Interviewer: What surface of the target does this binder cover?

Designer: The target is a DUF1857 domain-containing protein from Burkholderiaceae. The binder, a nanobody, covers a helical face rich in leucine, methionine and alanine, along with neighboring strands and loops. All structures and outcomes here are computed predictions, not assay measurements.

Interviewer: The target sequence is: MLELTHTLPVNRVNHPELTLEQLWSGLMLRVIEPTLFTVGLDRADILTQTNEGCRRALHFGEHVVHDTVTLVKHHRIEFVTDPTDNAPSGRLLIEVEGEVGDALKLTFSYATEFPEASNDEERGLLEMIKSAYMAADEDTIRIIREHALMVRH

The starting nanobody is: QVQLVESGGGSVQPGGSLRLSCVVSGYTSDINLRGWFRQVPGKGLEWVSGIAWGQDYTYYADSVKGRFTISQDNAKNTVYLQMNSLKPEDTAMYYCAAFTLFLTKTLDDGYWGKGTQVTVSS

Structure prediction before any mutation:
Amino acid sequence: MLELTHTLPVNRVNHPELTLEQLWSGLMLRVIEPTLFTVGLDRADILTQTNEGCRRALHFGEHVVHDTVTLVKHHRIEFVTDPTDNAPSGRLLIEVEGEVGDALKLTFSYATEFPEASNDEERGLLEMIKSAYMAADEDTIRIIREHALMVRH
Amino acid sequence: QVQLVESGGGSVQPGGSLRLSCVVSGYTSDINLRGWFRQVPGKGLEWVSGIAWGQDYTYYADSVKGRFTISQDNAKNTVYLQMNSLKPEDTAMYYCAAFTLFLTKTLDDGYWGKGTQVTVSS
């Protein structure tokens, strides 16, 4: 089991301030158009959608992964990945903390089913994956900020 | 078929520098993570550095932070590892690897090069 939790500020010194509404709109963009956020993801099909979440089919080349997204507006989004032969099953929880300025933060919590590491090789792989998850989360905030700026003009 | 070919290994004195290259062919769009691992004879494989393909996000093991720099040239499908301030402890066979991040469960899910030897000694 890989478990990772980290918190990132949304607003940074010397950057335009992002509002809670803009942050949430960007997070919804990650849900409905995840190809803008996830490198290697070719297509996402939204199979069902309500105000409280959706079911998705995510295409990575020839592989298809399904997940269930549940959300509470302005507070949290949970992604639960179905168990498959091709991908680790798991959960990502994104939580919004604060409402304004430098109090506005995102906490990313992963619980991904990896085989238990039994040697240095397998531990090394898990360390690389954790580092890549943290980088992807930084990239998520960067992409949200870029889209918010484009809309403002 | 995805193939990875490393080059740039060699012998150097402590404090020296080397630059490793890894050319990737047969690449598909779903391969989105590339990295370097190393192995000292008689020991396990150790992760060194990784890069998200096309986005220049880089990450490093603690033992090499500040000394090693991973980079990429997307037009050449090539990943580089610039190794500075080399120590005897950096002596190892260095392997290039590529993965689909969200589809990887084990090392065997990745694509691996044959390795290039780096030797740091007086």

Numbering runs sequentially along each chain, with no antibody scheme. Changes are always in the binder, and the residues they touch are the target's. What happens with Asp30 to Ser, Lys105 to Val and Thr106 to Asn?

Designer: This mutant is predicted to boost binding and becomes the parent sequence, the best design so far. Ser30 settles against Phe60. Position 105 trades a hydrogen bond to the Thr84 backbone for hydrophobic contact with Phe114, and Asn106 meets Asn86. The binder's unchanged Leu103, in CDR3, also moves from Phe60 and His63 into a pocket lined by the target's Phe79, Thr81, Gly90, Leu92 and Tyr110. That burial may matter, but no single change can take the credit.

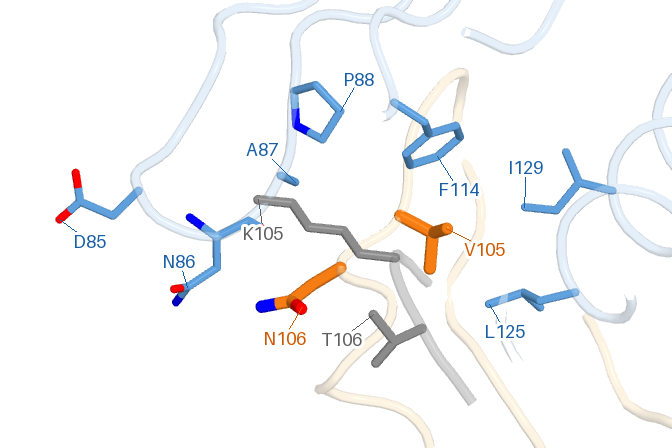
Lys105 to Val and Thr106 to Asn near Asn86 and Phe114, with old side chains gray, new ones orange and target residues blue. Each close-up shows one of several predicted models, with close polar atoms joined by dashes; a bond that most other predictions lack is treated as absent in the text.

Interviewer: What about Ile31 to Arg, Leu101 to Phe and Leu103 to Pro?

Designer: The modelled interface deteriorates sharply, and the binder shifts. Arg31, like the isoleucine, makes no lasting contact, while Phe101 exchanges Ile129 and Tyr133 for Ala132. Pro103 loses the pocket and the hydrogen bonds from leucine's backbone to the target's Thr112 and Tyr133. Proline is short and has no backbone NH, so it probably cannot fill leucine's role.

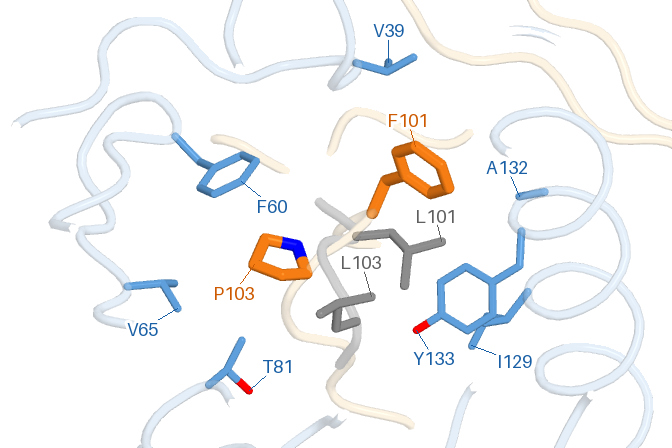
Leu103 to Pro and Leu101 to Phe, with target residues Phe60, Ala132 and Tyr133.

Interviewer: And Ser29 to Tyr, Phe99 to Leu and Gly110 to Ala?

Designer: The predicted effect is positive, so these join the parent sequence. Tyr29 in CDR1 reaches His63, and Leu99 touches Ile129 instead of Leu125 and Met128. Ala110 adds a methyl group against Leu125, which the binder's Trp112 now meets too. Together they may fit the nonpolar helical face more closely.

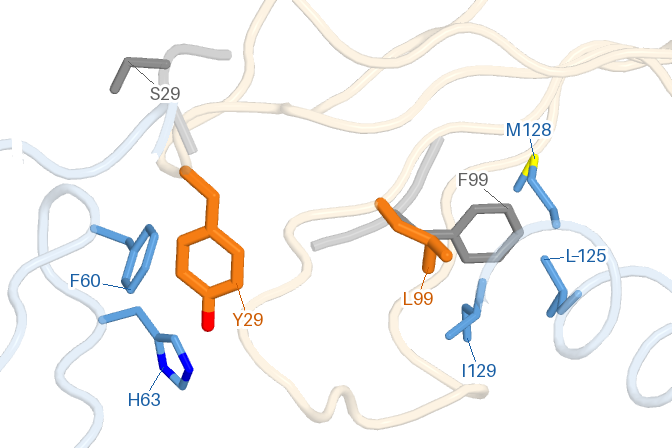
Ser29 to Tyr and Phe99 to Leu near His63, Leu125 and Ile129, with the old binder laid onto the new pose.

Interviewer: How do Tyr29 to Phe, Gln55 to Ser and Leu103 to Pro fare?

Designer: They make a poorer predicted binder. Phe29 loses His63, and Ser55 only grazes Val39. Pro103 lies outside the pocket, against Phe60 and Val65, while the binder's Phe102 lets go of Leu58 and Thr81. Disruption of CDR3 seems the likeliest cause.

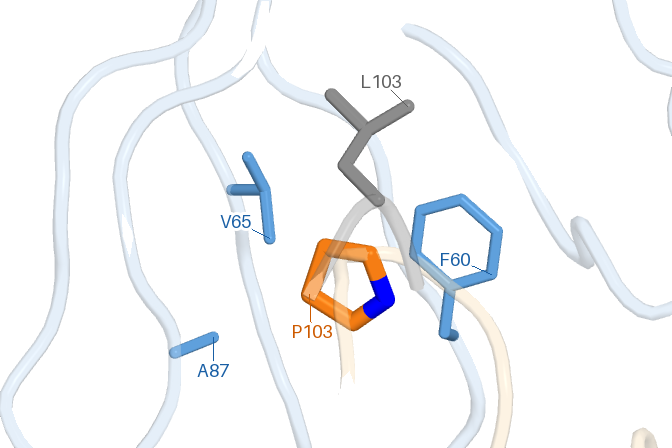
Leu103 to Pro near Phe60 and Val65, with the old binder laid onto the new pose.

Interviewer: Take Leu33 to Ile, Gln55 to Ile and Asn106 to Phe.

Designer: The combination is computed to be unfavorable. Ile55 gains Val39, but Ile33 keeps Met128 while losing Ile129 and Ala132. The Phe106 side chain cannot replace asparagine's hydrogen bond to the Asn86 backbone. The binder's Leu107 also comes away from Phe114, Leu125 and Leu126, so the damage appears to spread along the loop.

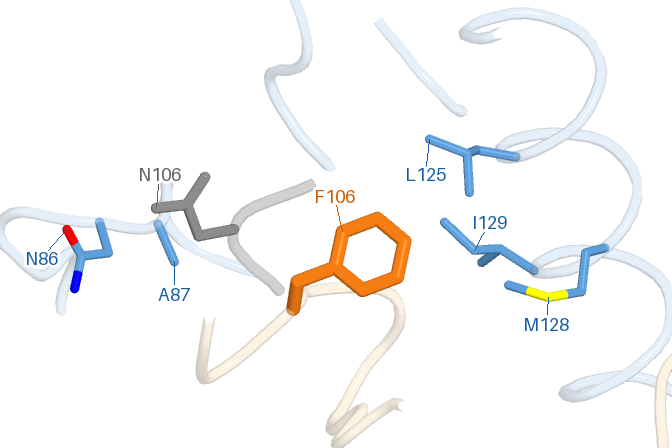
Asn106 to Phe beside the target's Asn86 and Ala87.

Interviewer: What comes of Tyr29 to Trp, Tyr57 to Arg and Leu99 to Trp?

Designer: They are predicted to diminish binding greatly. Arg57 in CDR2 forms a salt bridge with Asp139, but neither tryptophan finds a stable partner, so the contacts with His63 and Ile129 at those positions disappear. The large rings may fit poorly, and an attractive charge pair does not rescue the mutant.

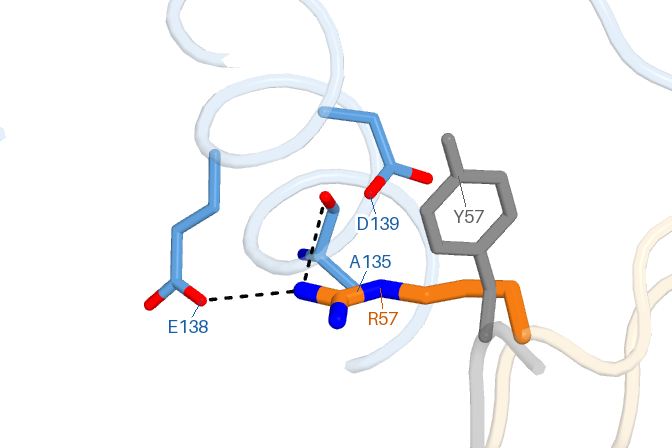
Tyr57 to Arg near Ala135 and Asp139, with the old binder laid onto the new pose.

Interviewer: Suppose we take Asn32 to Met and Leu103 to Glu?

Designer: The predicted effect is strongly negative. No reliable binding arrangement emerges, so I can only reason from the old contacts. Methionine would remove Asn32's hydrogen bond to the Val39 backbone, and glutamate would bring a charge to a largely nonpolar pocket.

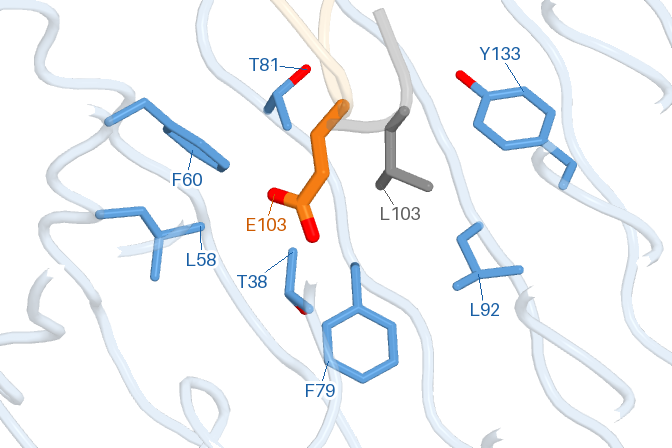
Leu103 to Glu, with target residues Phe79, Thr81 and Leu92.

Interviewer: How about Thr100 to Tyr, Phe102 to His and Leu103 to Tyr?

Designer: The modelled interface deteriorates. Tyr100 touches His63 instead of Phe60, and His102 keeps Leu58 and Phe60 but swaps Thr81 for Val65. Tyr103 retains most of the pocket and hydrogen bonds to the target's Arg30, though it loses the target's Tyr110. With so much preserved, the contacts do not clearly explain the decline.

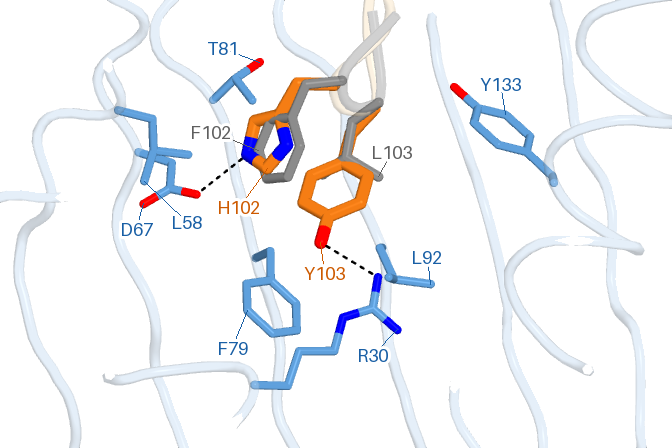
Leu103 to Tyr and Phe102 to His, with the target's Arg30, Leu58 and Phe79.

Interviewer: What do Leu103 to Pro and Ala110 to Leu do?

Designer: This pair is computed to be unfavorable. Leu110 touches Leu125 just as alanine does, gaining no new partner. Pro103 reaches Phe60 and Thr81 but not the rest of the pocket, and the binder's Phe102 moves from Leu58 and Phe60 to Tyr133 and Ala136. The rearranged loop apparently does not make up for the lost burial.

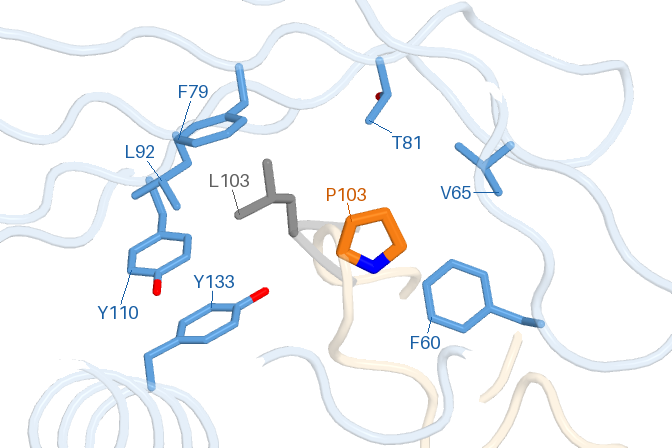
Leu103 to Pro, with target residues Phe60, Thr81 and Leu92.

Interviewer: And Tyr59 to Trp, Thr100 to Gly and Leu107 to Ile?

Designer: That is a far poorer predicted binder, with no trustworthy placement on the target. In the parent sequence, Tyr59 hydrogen bonds to the helix backbone at Ser131 and Ala135, Thr100 rests on Phe60, and Leu107 nestles among Phe114, Glu122, Leu125 and Leu126. Losing the hydroxyl, loosening the loop with glycine or moving the side-chain branch could each contribute.

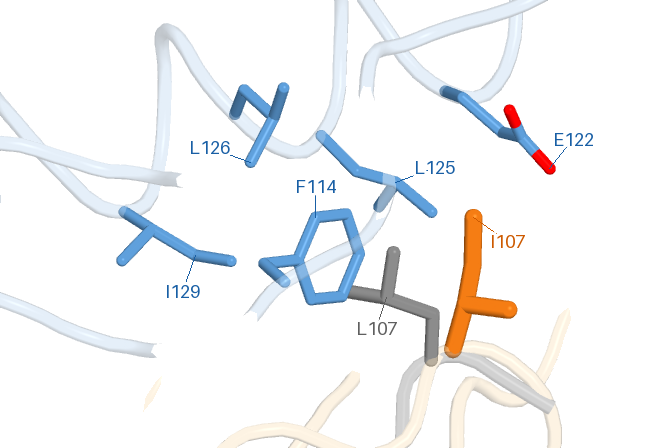
Leu107 to Ile, with target residues Phe114, Leu125 and Leu126.

Interviewer: What happens with Trp53 to Phe, Tyr59 to Thr and Leu103 to Asp?

Designer: The modelled interface deteriorates severely, and the binder changes position. Either ring at 53 merely brushes Val39, while Thr59 keeps Ser131 but loses tyrosine's hydrogen bonds. Asp103 gives up the pocket for a salt bridge with the target's Arg30 and a hydrogen bond to Thr38. Those polar partners seem a poor exchange for hydrophobic burial.

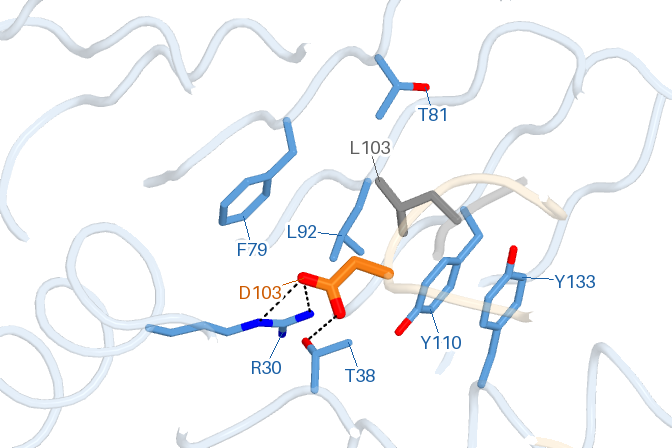
Leu103 to Asp, with the target's Arg30, Thr38 and Phe79.

Interviewer: What about Ala52 to Glu and Gln55 to Ser?

Designer: The pair is predicted to boost binding, and both enter the parent sequence. In CDR2, Glu52 lies against Val39, whereas alanine only skims Ala135. Ser55 lightly touches Val39, replacing a glutamine that has no consistent partner by this stage. The added packing may help, but Glu52 also sits near the like-charged Asp139, so the contacts explain the gain only partly.

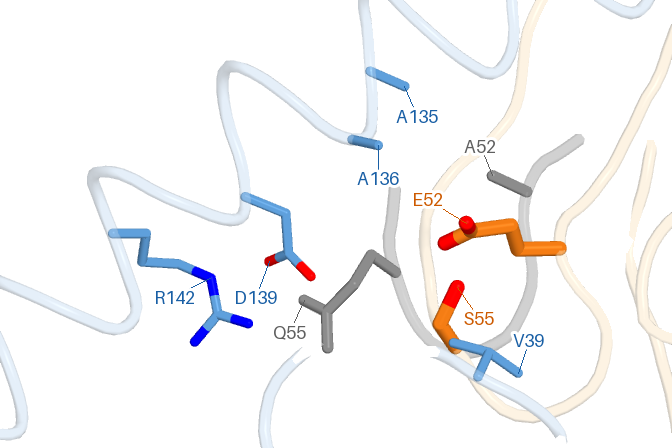
Ala52 to Glu and Gln55 to Ser near Val39 and Asp139.

Interviewer: Consider Leu101 to Phe, Phe102 to Leu and Leu103 to Pro.

Designer: The predicted effect is heavily negative. Phe101 adds Ala132 to its partners, but Leu102 loses Thr38, Leu58 and Thr81, and Pro103 leaves the pocket. Both are left with only Phe60, which suggests a much shallower hold on the strands.

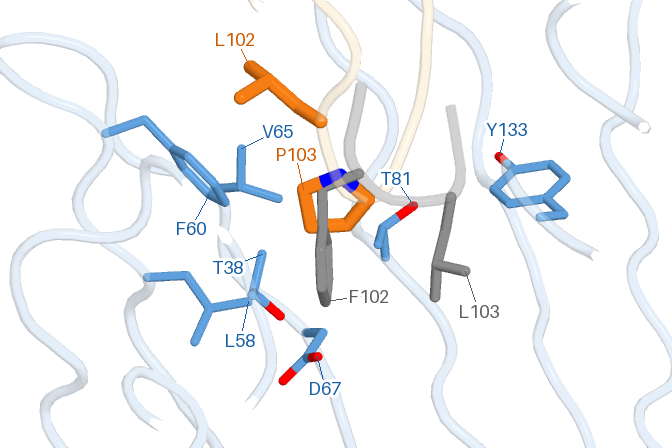
Leu103 to Pro and Phe102 to Leu, with target residues Leu58, Phe60 and Thr81.

Interviewer: How do Ile31 to Arg, Asn32 to Asp and Leu103 to Pro turn out?

Designer: They are computed to be highly unfavorable. Arg31 gains Val39 and Gly40, but Asp32 loses the hydrogen bond to the Val39 backbone, plausibly because aspartate lacks asparagine's donor group. Pro103 again sits on Phe60 and Val65, so both CDR1 and CDR3 give up an attachment.

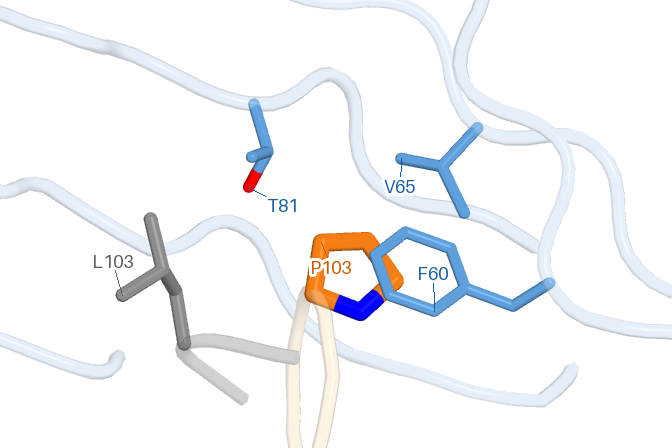
Leu103 to Pro beside Phe60 and Val65, with the old binder laid onto the new pose.

Interviewer: And Leu33 to Met, Tyr57 to Asp and Leu101 to Pro?

Designer: This mutant is a much poorer predicted binder. Met33 loses Ile129, and Pro101 loses Tyr133. Asp57 gives up tyrosine's hydrogen bonds to Asp139 and Arg142 and puts a negative charge beside Asp139. With the binder's Glu52 also near that aspartate, repulsion may compound the lost packing.

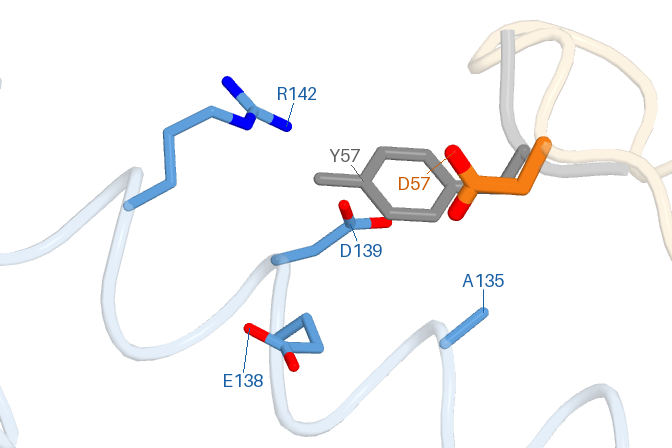
Tyr57 to Asp near Ala135, Asp139 and Arg142.

Interviewer: What if Leu101 to Phe and Leu103 to Pro come alone?

Designer: They are predicted to diminish binding. Phe101 touches Ile129, Ala132 and Tyr133, but Pro103 is outside the pocket and the binder's Asn32 releases Val39. The decline is smaller than when Phe102 to Leu accompanies the same pair, which points to the value of the ring at 102, at least in this setting.

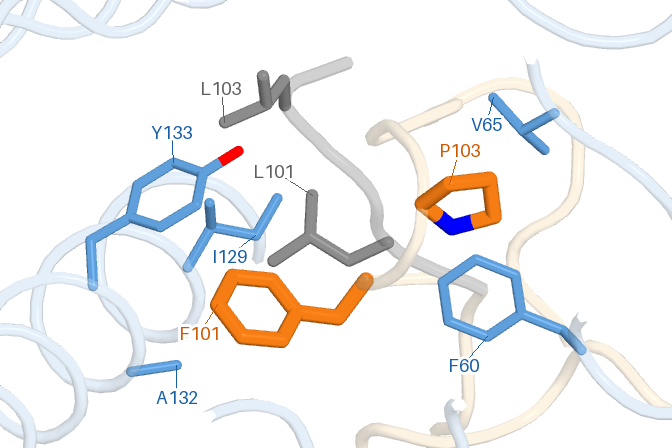
Leu103 to Pro and Leu101 to Phe near Phe60 and Tyr133, with the old binder laid onto the new pose.

Interviewer: What comes of Ser30 to Thr, Leu101 to Phe and Leu103 to Arg?

Designer: The modelled interface deteriorates drastically. Thr30 loses Phe60, and Phe101 has no lasting partner. Arg103 lies against Phe60 instead of entering the pocket, probably because its charge is costly to bury, and the binder's Phe102 loses Leu58 and Thr81.

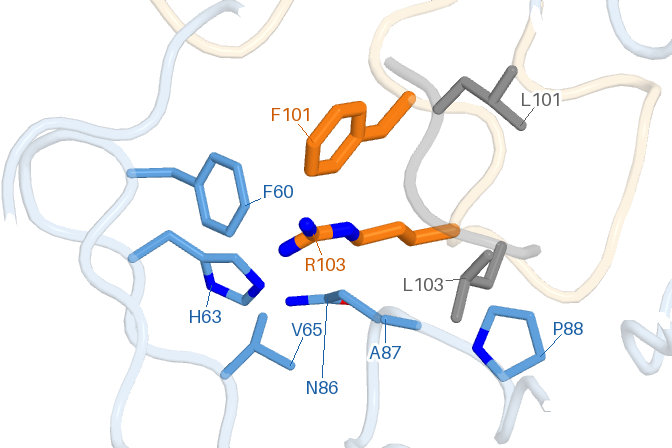
Leu103 to Arg and Leu101 to Phe near Phe60 and Val65, with the old binder laid onto the new pose.

Interviewer: Which design comes out best overall?

Designer: The parent sequence with Tyr29, Ser30, Glu52, Ser55, Leu99, Val105, Asn106 and Ala110. It is a far better predicted binder than the start, and its interface is modelled with confidence.

Its sequence is: QVQLVESGGGSVQPGGSLRLSCVVSGYTYSINLRGWFRQVPGKGLEWVSGIEWGSDYTYYADSVKGRFTISQDNAKNTVYLQMNSLKPEDTAMYYCAALTLFLTVNLDDAYWGKGTQVTVSS

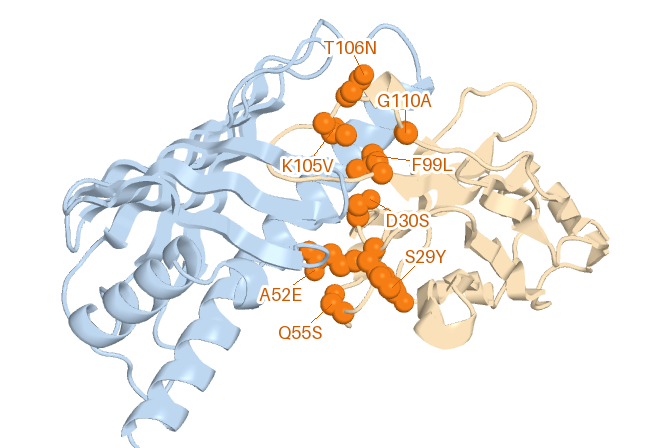
The final complex, with the target pale blue, the binder pale orange and side chains that differ from the start as orange spheres.

Interviewer: So what does this target want from a binder?

Designer: The predictions favor a hydrophobic CDR3, with Leu103 in the pocket around the target's Phe79 and Leu92, and aromatic Phe102 against Leu58 and Phe60. The binder's Leu33, Leu101, Val105, Leu107 and Ala110 cover the nonpolar surface from Phe114 to Tyr133, helped by framework Phe37, Trp47 and Trp112. Hydrogen bonding suits the edges, where the binder's Asn32 meets the Val39 backbone and its Tyr57 meets Asp139 and Arg142, while its Tyr59 lies along the helix.

Because changes come in groups, individual roles remain inferences. Still, the predictions argue against proline or a charge at binder position 103, a smaller side chain at 102, added bulk at 99 and an acid at 57. They favor keeping the nonpolar contacts intact over trading them for a salt bridge.